Side-chain changes in a nanobody against a leucine-rich repeat protein

The target, a leucine-rich repeat sequence from Gemmataceae: MGWLRVTEDRFIQFVEEREAKAGDLPRFRFRIWPEDGAREKLPDPRMPFGLDLSGTAITDADLKKWTDVGLKELTQLQNLRWLDLSNTQVTAAGVQELQKAWPRCQIIR

The starting nanobody: QVQLQESGGGLVQAGGSLRLSCAASGSIFGFNSFGWYRQAPGKEREFVAGITYNGSTKYADSVKGRFTISRDNAKNTVYLQMNSLKPEDTAVYYCAVANYSISINGVWSEDEFQYWGQGTQVTVSS

This is the structural model for those sequences.
Amino acid sequence: MGWLRVTEDRFIQFVEEREAKAGDLPRFRFRIWPEDGAREKLPDPRMPFGLDLSGTAITDADLKKWTDVGLKELTQLQNLRWLDLSNTQVTAAGVQELQKAWPRCQIIR
Amino acid sequence: QVQLQESGGGLVQAGGSLRLSCAASGSIFGFNSFGWYRQAPGKEREFVAGITYNGSTKYADSVKGRFTISRDNAKNTVYLQMNSLKPEDTAVYYCAVANYSISINGVWSEDEFQYWGQGTQVTVSS
């Protein structure tokens, strides 16, 4: 289990749990992404956080549902600052669109 | 709405060095990633080096140990220091940027990059 550290130049880096400090961000890992992308399964820690969706079956269509609904309705994602989509079916085009909509979130593909 | 301008190319003798620069302007945002690609006469464009927003780097095997990619985030500029140049390094070198973080363990294919520069010629004589 690990956490995320925001550096002074706004990089976000992984830190091991035993090295985590006050101010580090919680990182929530999903092993399986539900097909319907049900919003009640999203964490809502009411503070900046990260999602690790690497290796899941998430797709461009799933991401489009988030951008179509918008952050006003998906308030759980308003605090999302780090999103790992590596080893998924998300395409470069899908990530580029999501990053444009969420400029303050570091998105990894 | 992003423009990339490469510079620093030219003619150099084998064993020499060149430093390429790529200045990005316009609507650059997010945790972007830069890449350098090259295309030699009669060949397909190939990956040379890549750098993530946090400074992690990746290199093609053919340039490891000779080329160093670096970036200055405040200036939105990426650099390629090319040492121990060989005639087979002769190519047009292109800078590219993606508006997201490419995983350092990823493929770094051309599809990752939304914006490309016009290229700068590097010629290495024997």

The site combined a helix with neighbouring strands. In the binder's CDR3, S101 and S103 formed backbone hydrogen bonds with the target's C-terminal segment, Y100 lay against the helix, and E112 made a salt bridge with target R109. CDR1 touched target K100 and residues 104 to 106, while CDR2 rested on target F11.

All structures and binding effects here were computed, not measured. Numbering is sequential along each chain, without an antibody scheme. Substitutions are always in the binder, and each variant was made from and compared with the reference, the best design up to that point.

1. T52A/S101G left predicted affinity essentially unchanged. Position 52 had no stable target contact with either residue. G101 gave up serine's hydrogen bond to target Q106 and its packing on I108, but kept the backbone bonds to I107 and R109, suggesting that the serine side chain contributed little. The starting design remained the reference.

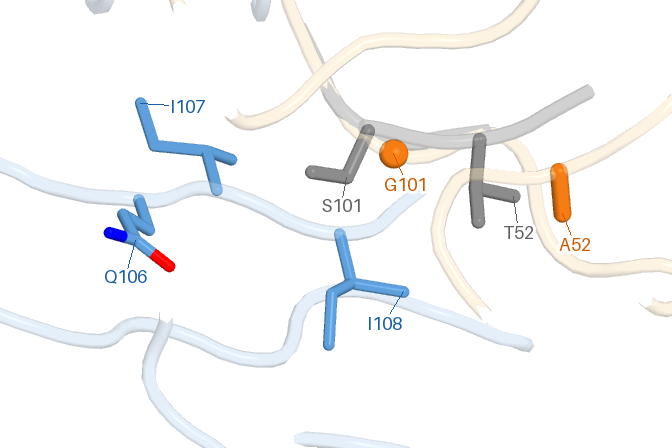
S101G and T52A near target Q106, I107 and I108, with old side chains gray, new ones orange and target residues blue. Throughout, dashed lines are the polar contacts of just the one model drawn; a bond that most other predictions lack is treated as absent in the text.

2. G106R/Y115F increased predicted affinity and became the reference. Where glycine had made no lasting contact, binder R106 packed against target R109. Both are positively charged, but arginines can stack their flat guanidinium groups, which may have offset the repulsion. Position 115 stayed off the target, although an indirect contribution could not be excluded.

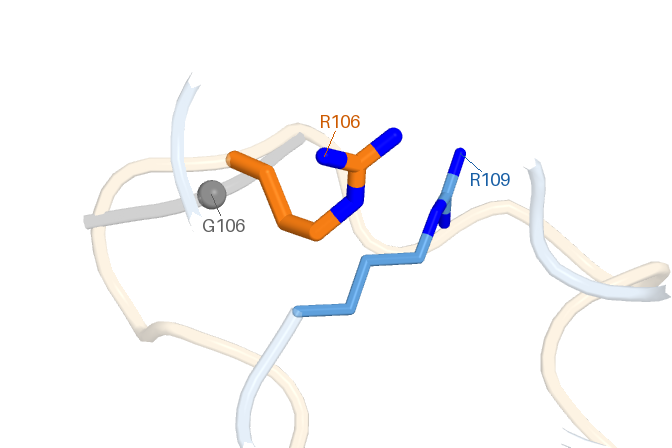
G106R beside target R109.

3. F31D/I102P was expected to reduce affinity sharply, and no reliable binding pose emerged. F31 had packed on target R104, C105 and Q106, while I102 only grazed R109. Aspartate removed an aromatic surface, and proline may have distorted the backbone between the hydrogen-bonding binder residues 101 and 103.

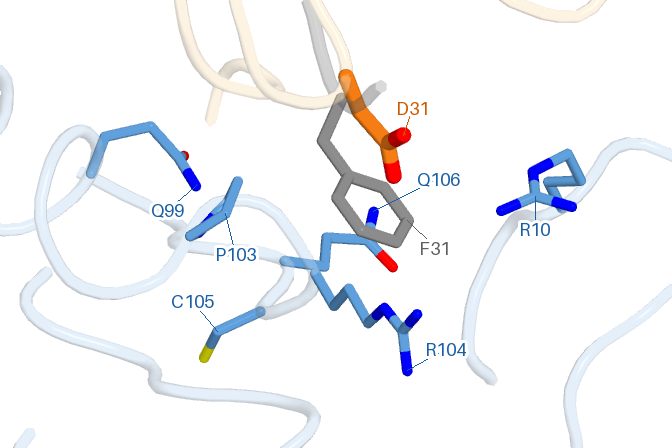
F31D with target R104, C105, Q106 and nearby residues.

4. With Y53F/S101G/R106D, predicted affinity was far lower and the complex could not be modelled with confidence. Y53 had packed on target R10, and R106 on target R109. Since S101G had been tolerated earlier, the other substitutions were likelier causes. An opposite charge facing target R109 was not enough to rescue the combination.

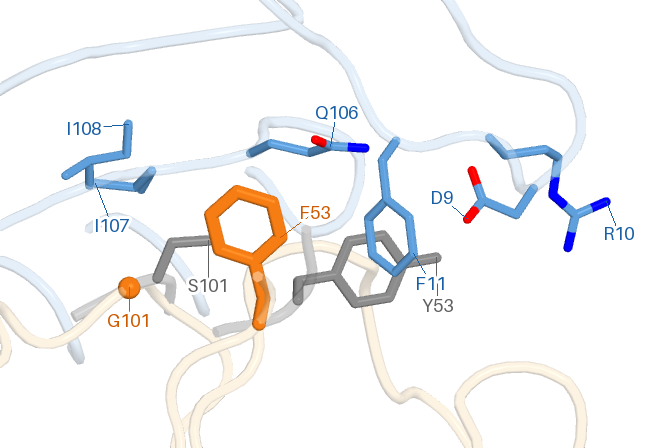
S101G and Y53F with target D9 to F11 and Q106 to I108.

5. Predicted affinity decreased with S101G/R106T. G101 again kept only backbone bonds, and T106 replaced packing on target R109 with a hydrogen bond to its backbone. Elsewhere, binder N99 lost its hydrogen bond to the target Q96 backbone, and F31 lost some packing. The combined losses may have outweighed the new bond.

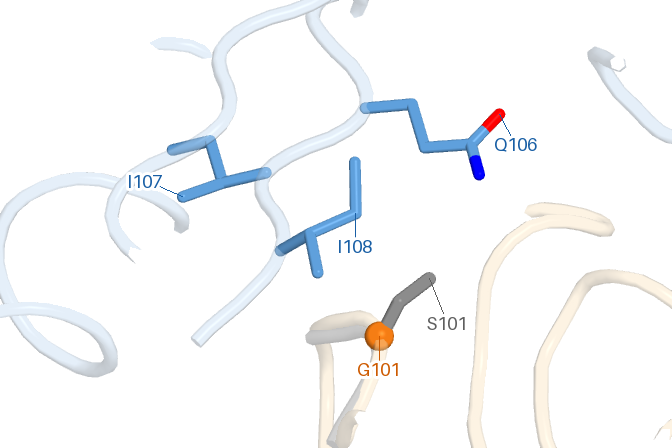
S101G beside target Q106, I107 and I108.

6. N99L/Y100N/E112D lowered predicted affinity. The pose shifted, and L99, with no polar side chain, could not reproduce the hydrogen bond to target Q96. The smaller N100 touched target V95 and I107 but left Q96 and R109. D112 preserved the salt bridge with target R109 but lost a backbone hydrogen bond to Q96. All three changes thus loosened contact with the same helix residue.

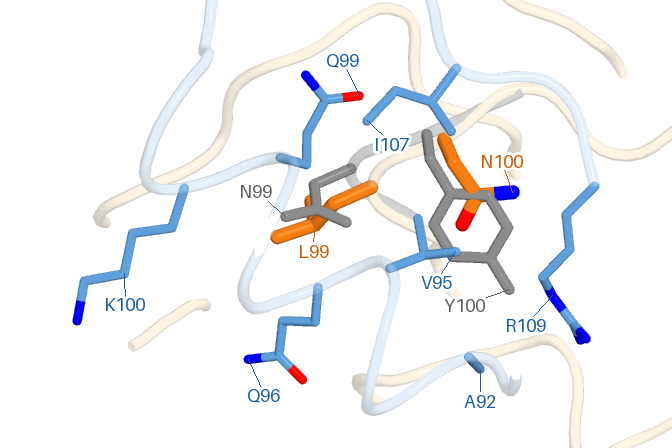
Y100N and N99L with target V95, Q96, Q99, I107 and R109.

7. For N99T/Y100F/S101N, predicted affinity fell steeply. No dependable pose remained to show why. The original residues had spanned the target's helix and terminal strand, contacting V95, Q96, Q99 and residues 106 to 109, so even modest chemical changes may have been disruptive together.

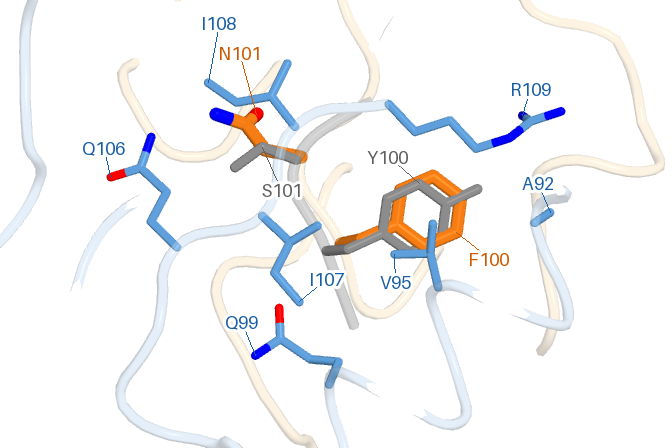
Y100F and S101N with target V95, Q99 and Q106 to R109.

8. I28D/S101L/Q114N was expected to enhance affinity and was carried forward as the reference. L101 kept the backbone bonds and traded serine's side-chain hydrogen bond for packing across target F11, Q106 and I108. Leucine plausibly suited the hydrophobic surface of F11 and I108, though its effect was not isolated. D28 made no persistent contact, and N114 still touched target Q96. Binder Y53 gained a hydrogen bond to the target D9 backbone, while F31 lost its contacts.

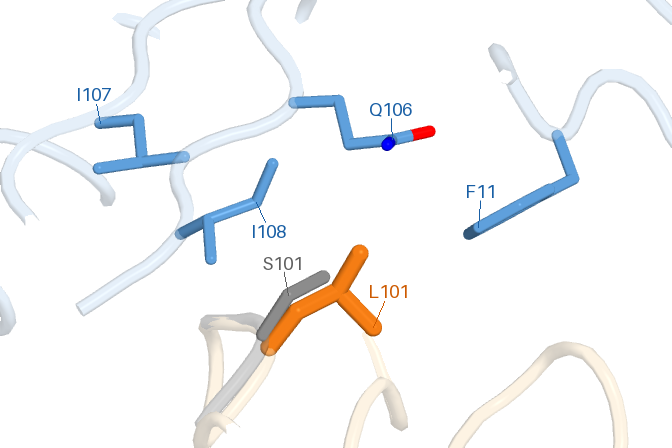
S101L with target F11, Q106, I107 and I108.

9. Y53I/R106N/D111S produced about the same predicted affinity, so the reference stood. I53 retained packing on target F11 but lost D9. N106 exchanged packing on target R109 for a hydrogen bond to its backbone. S111 preserved the backbone hydrogen bond to target Q96, an interaction that does not require an acidic side chain.

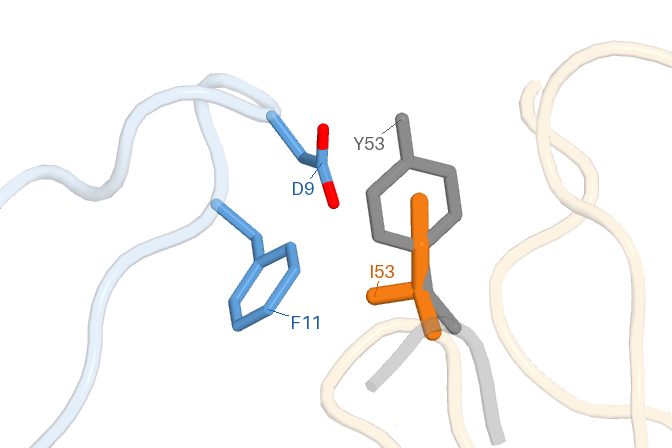
Y53I beside target D9 and F11.

10. Predicted affinity was higher with F29Y/F31I, which became the reference. Neither phenylalanine had been in steady contact with the target, and Y29 was not either. I31, however, packed on target R10, F11 and Q106, suggesting that a compact, branched side chain fitted here. Binder D28 now formed a salt bridge with target R10, although Y53 lost its hydrogen bond to D9.

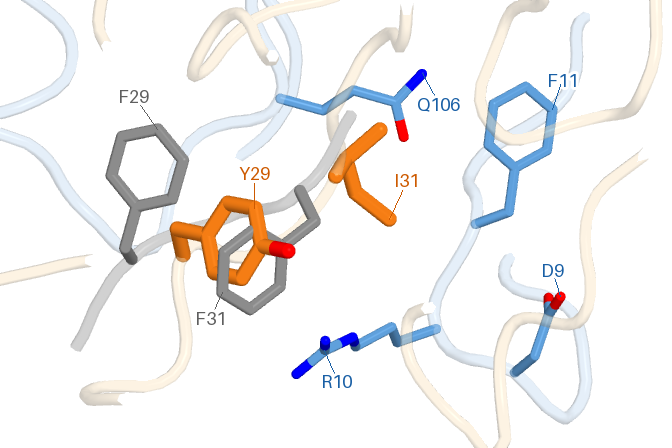
F31I and F29Y near target R10, F11 and Q106, with the old binder laid onto the new pose.

11. N99S/L101D caused a large decrease in predicted affinity. The shorter S99 lost the hydrogen bond to target Q96. D101 kept its backbone bonds and touched target I108, but lost F11, as did binder I31. Placing a carboxylate against this hydrophobic patch probably carried a cost for shedding water.

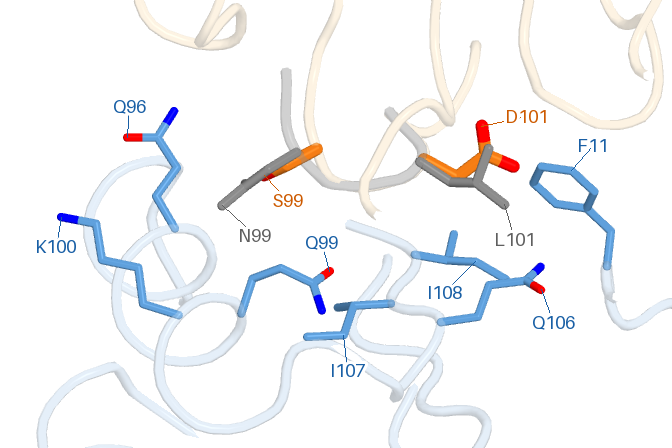
L101D and N99S with target F11, Q96, Q99 and I108.

12. With L101F/D111G/F113Y, predicted affinity was much lower. F101 still packed on target F11 and I108 and also reached Q106, but binder I31 lost target Q106 and binder N54 lost F11, possibly through crowding. G111 lost the backbone bond to target Q96, while position 113 remained marginal. These contacts only partly explained so large a drop.

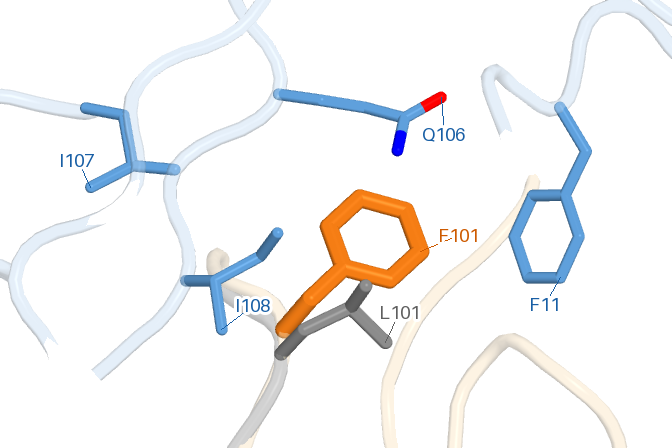
L101F with target F11, Q106, I107 and I108.

13. Y53L/R106G was expected to reduce affinity greatly. L53 left target D9 and F11 and merely brushed Q106, while G106 offered nothing to target R109. The binder's D28 salt bridge and part of the I31 packing also disappeared. Since I53 and N106 had been tolerated with their contacts partly kept or replaced, disengaging at both positions was a plausible cause.

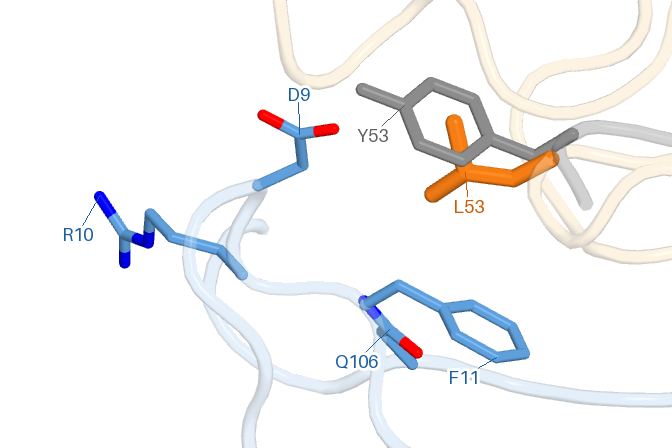
Y53L with target D9, R10, F11 and Q106.

14. N99H/E112W decreased predicted affinity severely and yielded no trustworthy pose. N99 and E112 had both hydrogen-bonded to target Q96, and E112 had paired with R109. Tryptophan could not form that salt bridge, and either ring may have been too bulky beside the helix.

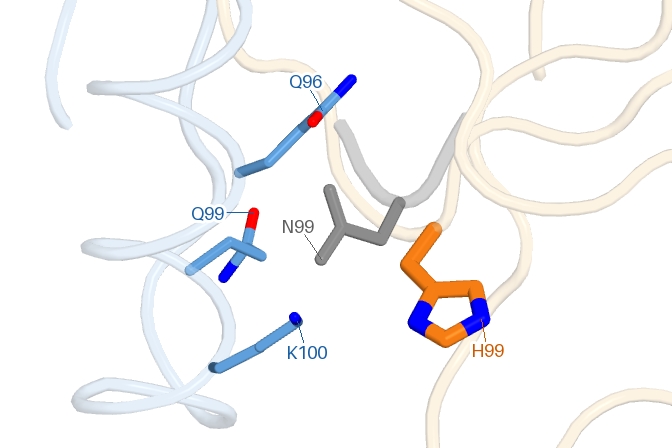
N99H near target Q96, Q99 and K100, with the variant laid onto the earlier design's pose.

15. G30V/I102L/R106H gave lower predicted affinity. V30 packed on target R10, L102 stayed peripheral, and H106 maintained packing on target R109. However, binder D28 lost its salt bridge with R10, and N99 its hydrogen bond to target Q96. The added packing apparently did not repay these polar losses.

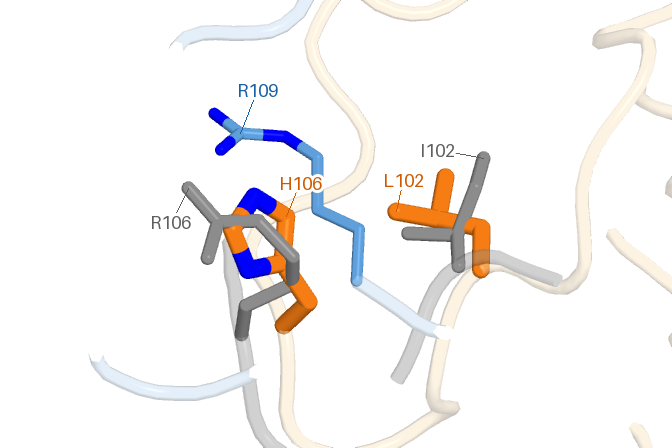
R106H and I102L near target R109.

16. Predicted affinity dropped markedly with L101V/F113I, and no convincing pose was found. The shorter, beta-branched valine may have failed to span target F11 and I108 as leucine had. F113 had only skimmed target Q96, but could have supported the CDR3 loop, so the cause remained open.

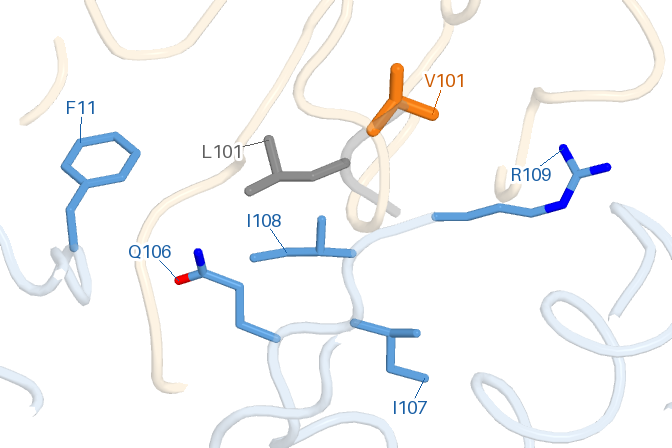
L101V with target F11 and Q106 to R109.

The best design was variant 10, carrying I28D/F29Y/F31I/S101L/G106R/Q114N/Y115F. Its predicted affinity was far higher than that of the starting nanobody, with moderate confidence in the modelled interface.

Its sequence: QVQLQESGGGLVQAGGSLRLSCAASGSDYGINSFGWYRQAPGKEREFVAGITYNGSTKYADSVKGRFTISRDNAKNTVYLQMNSLKPEDTAVYYCAVANYLISINRVWSEDEFNFWGQGTQVTVSS

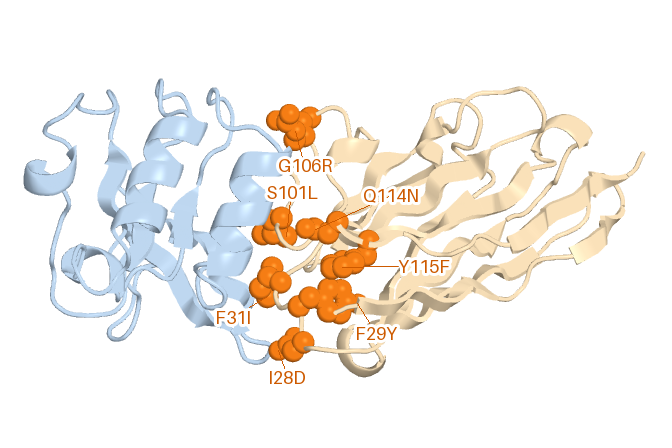
The final complex, with the target pale blue, the binder pale orange and side chains that differ from the start as orange spheres.

The predictions favored a binder that paired the backbone of positions 101 and 103 with target I107 and R109, and covered target F11 with leucine at 101, isoleucine at 31 and a residue such as tyrosine at 53. Along the target helix, they favored asparagine at binder 99 for hydrogen bonding and tyrosine at 100 for packing. Acidic side chains at binder 28 and 112 complemented target R10 and R109, respectively. Binder 106 was best kept in contact with target R109, by arginine or possibly asparagine.

The predictions disfavored combinations containing aspartate at binder 31, 101 or 106, proline at 102, phenylalanine or valine at 101, or replacements for N99, Y100 and E112. Because every variant changed several residues, these preferences remained inferences about combinations rather than effects established for single positions.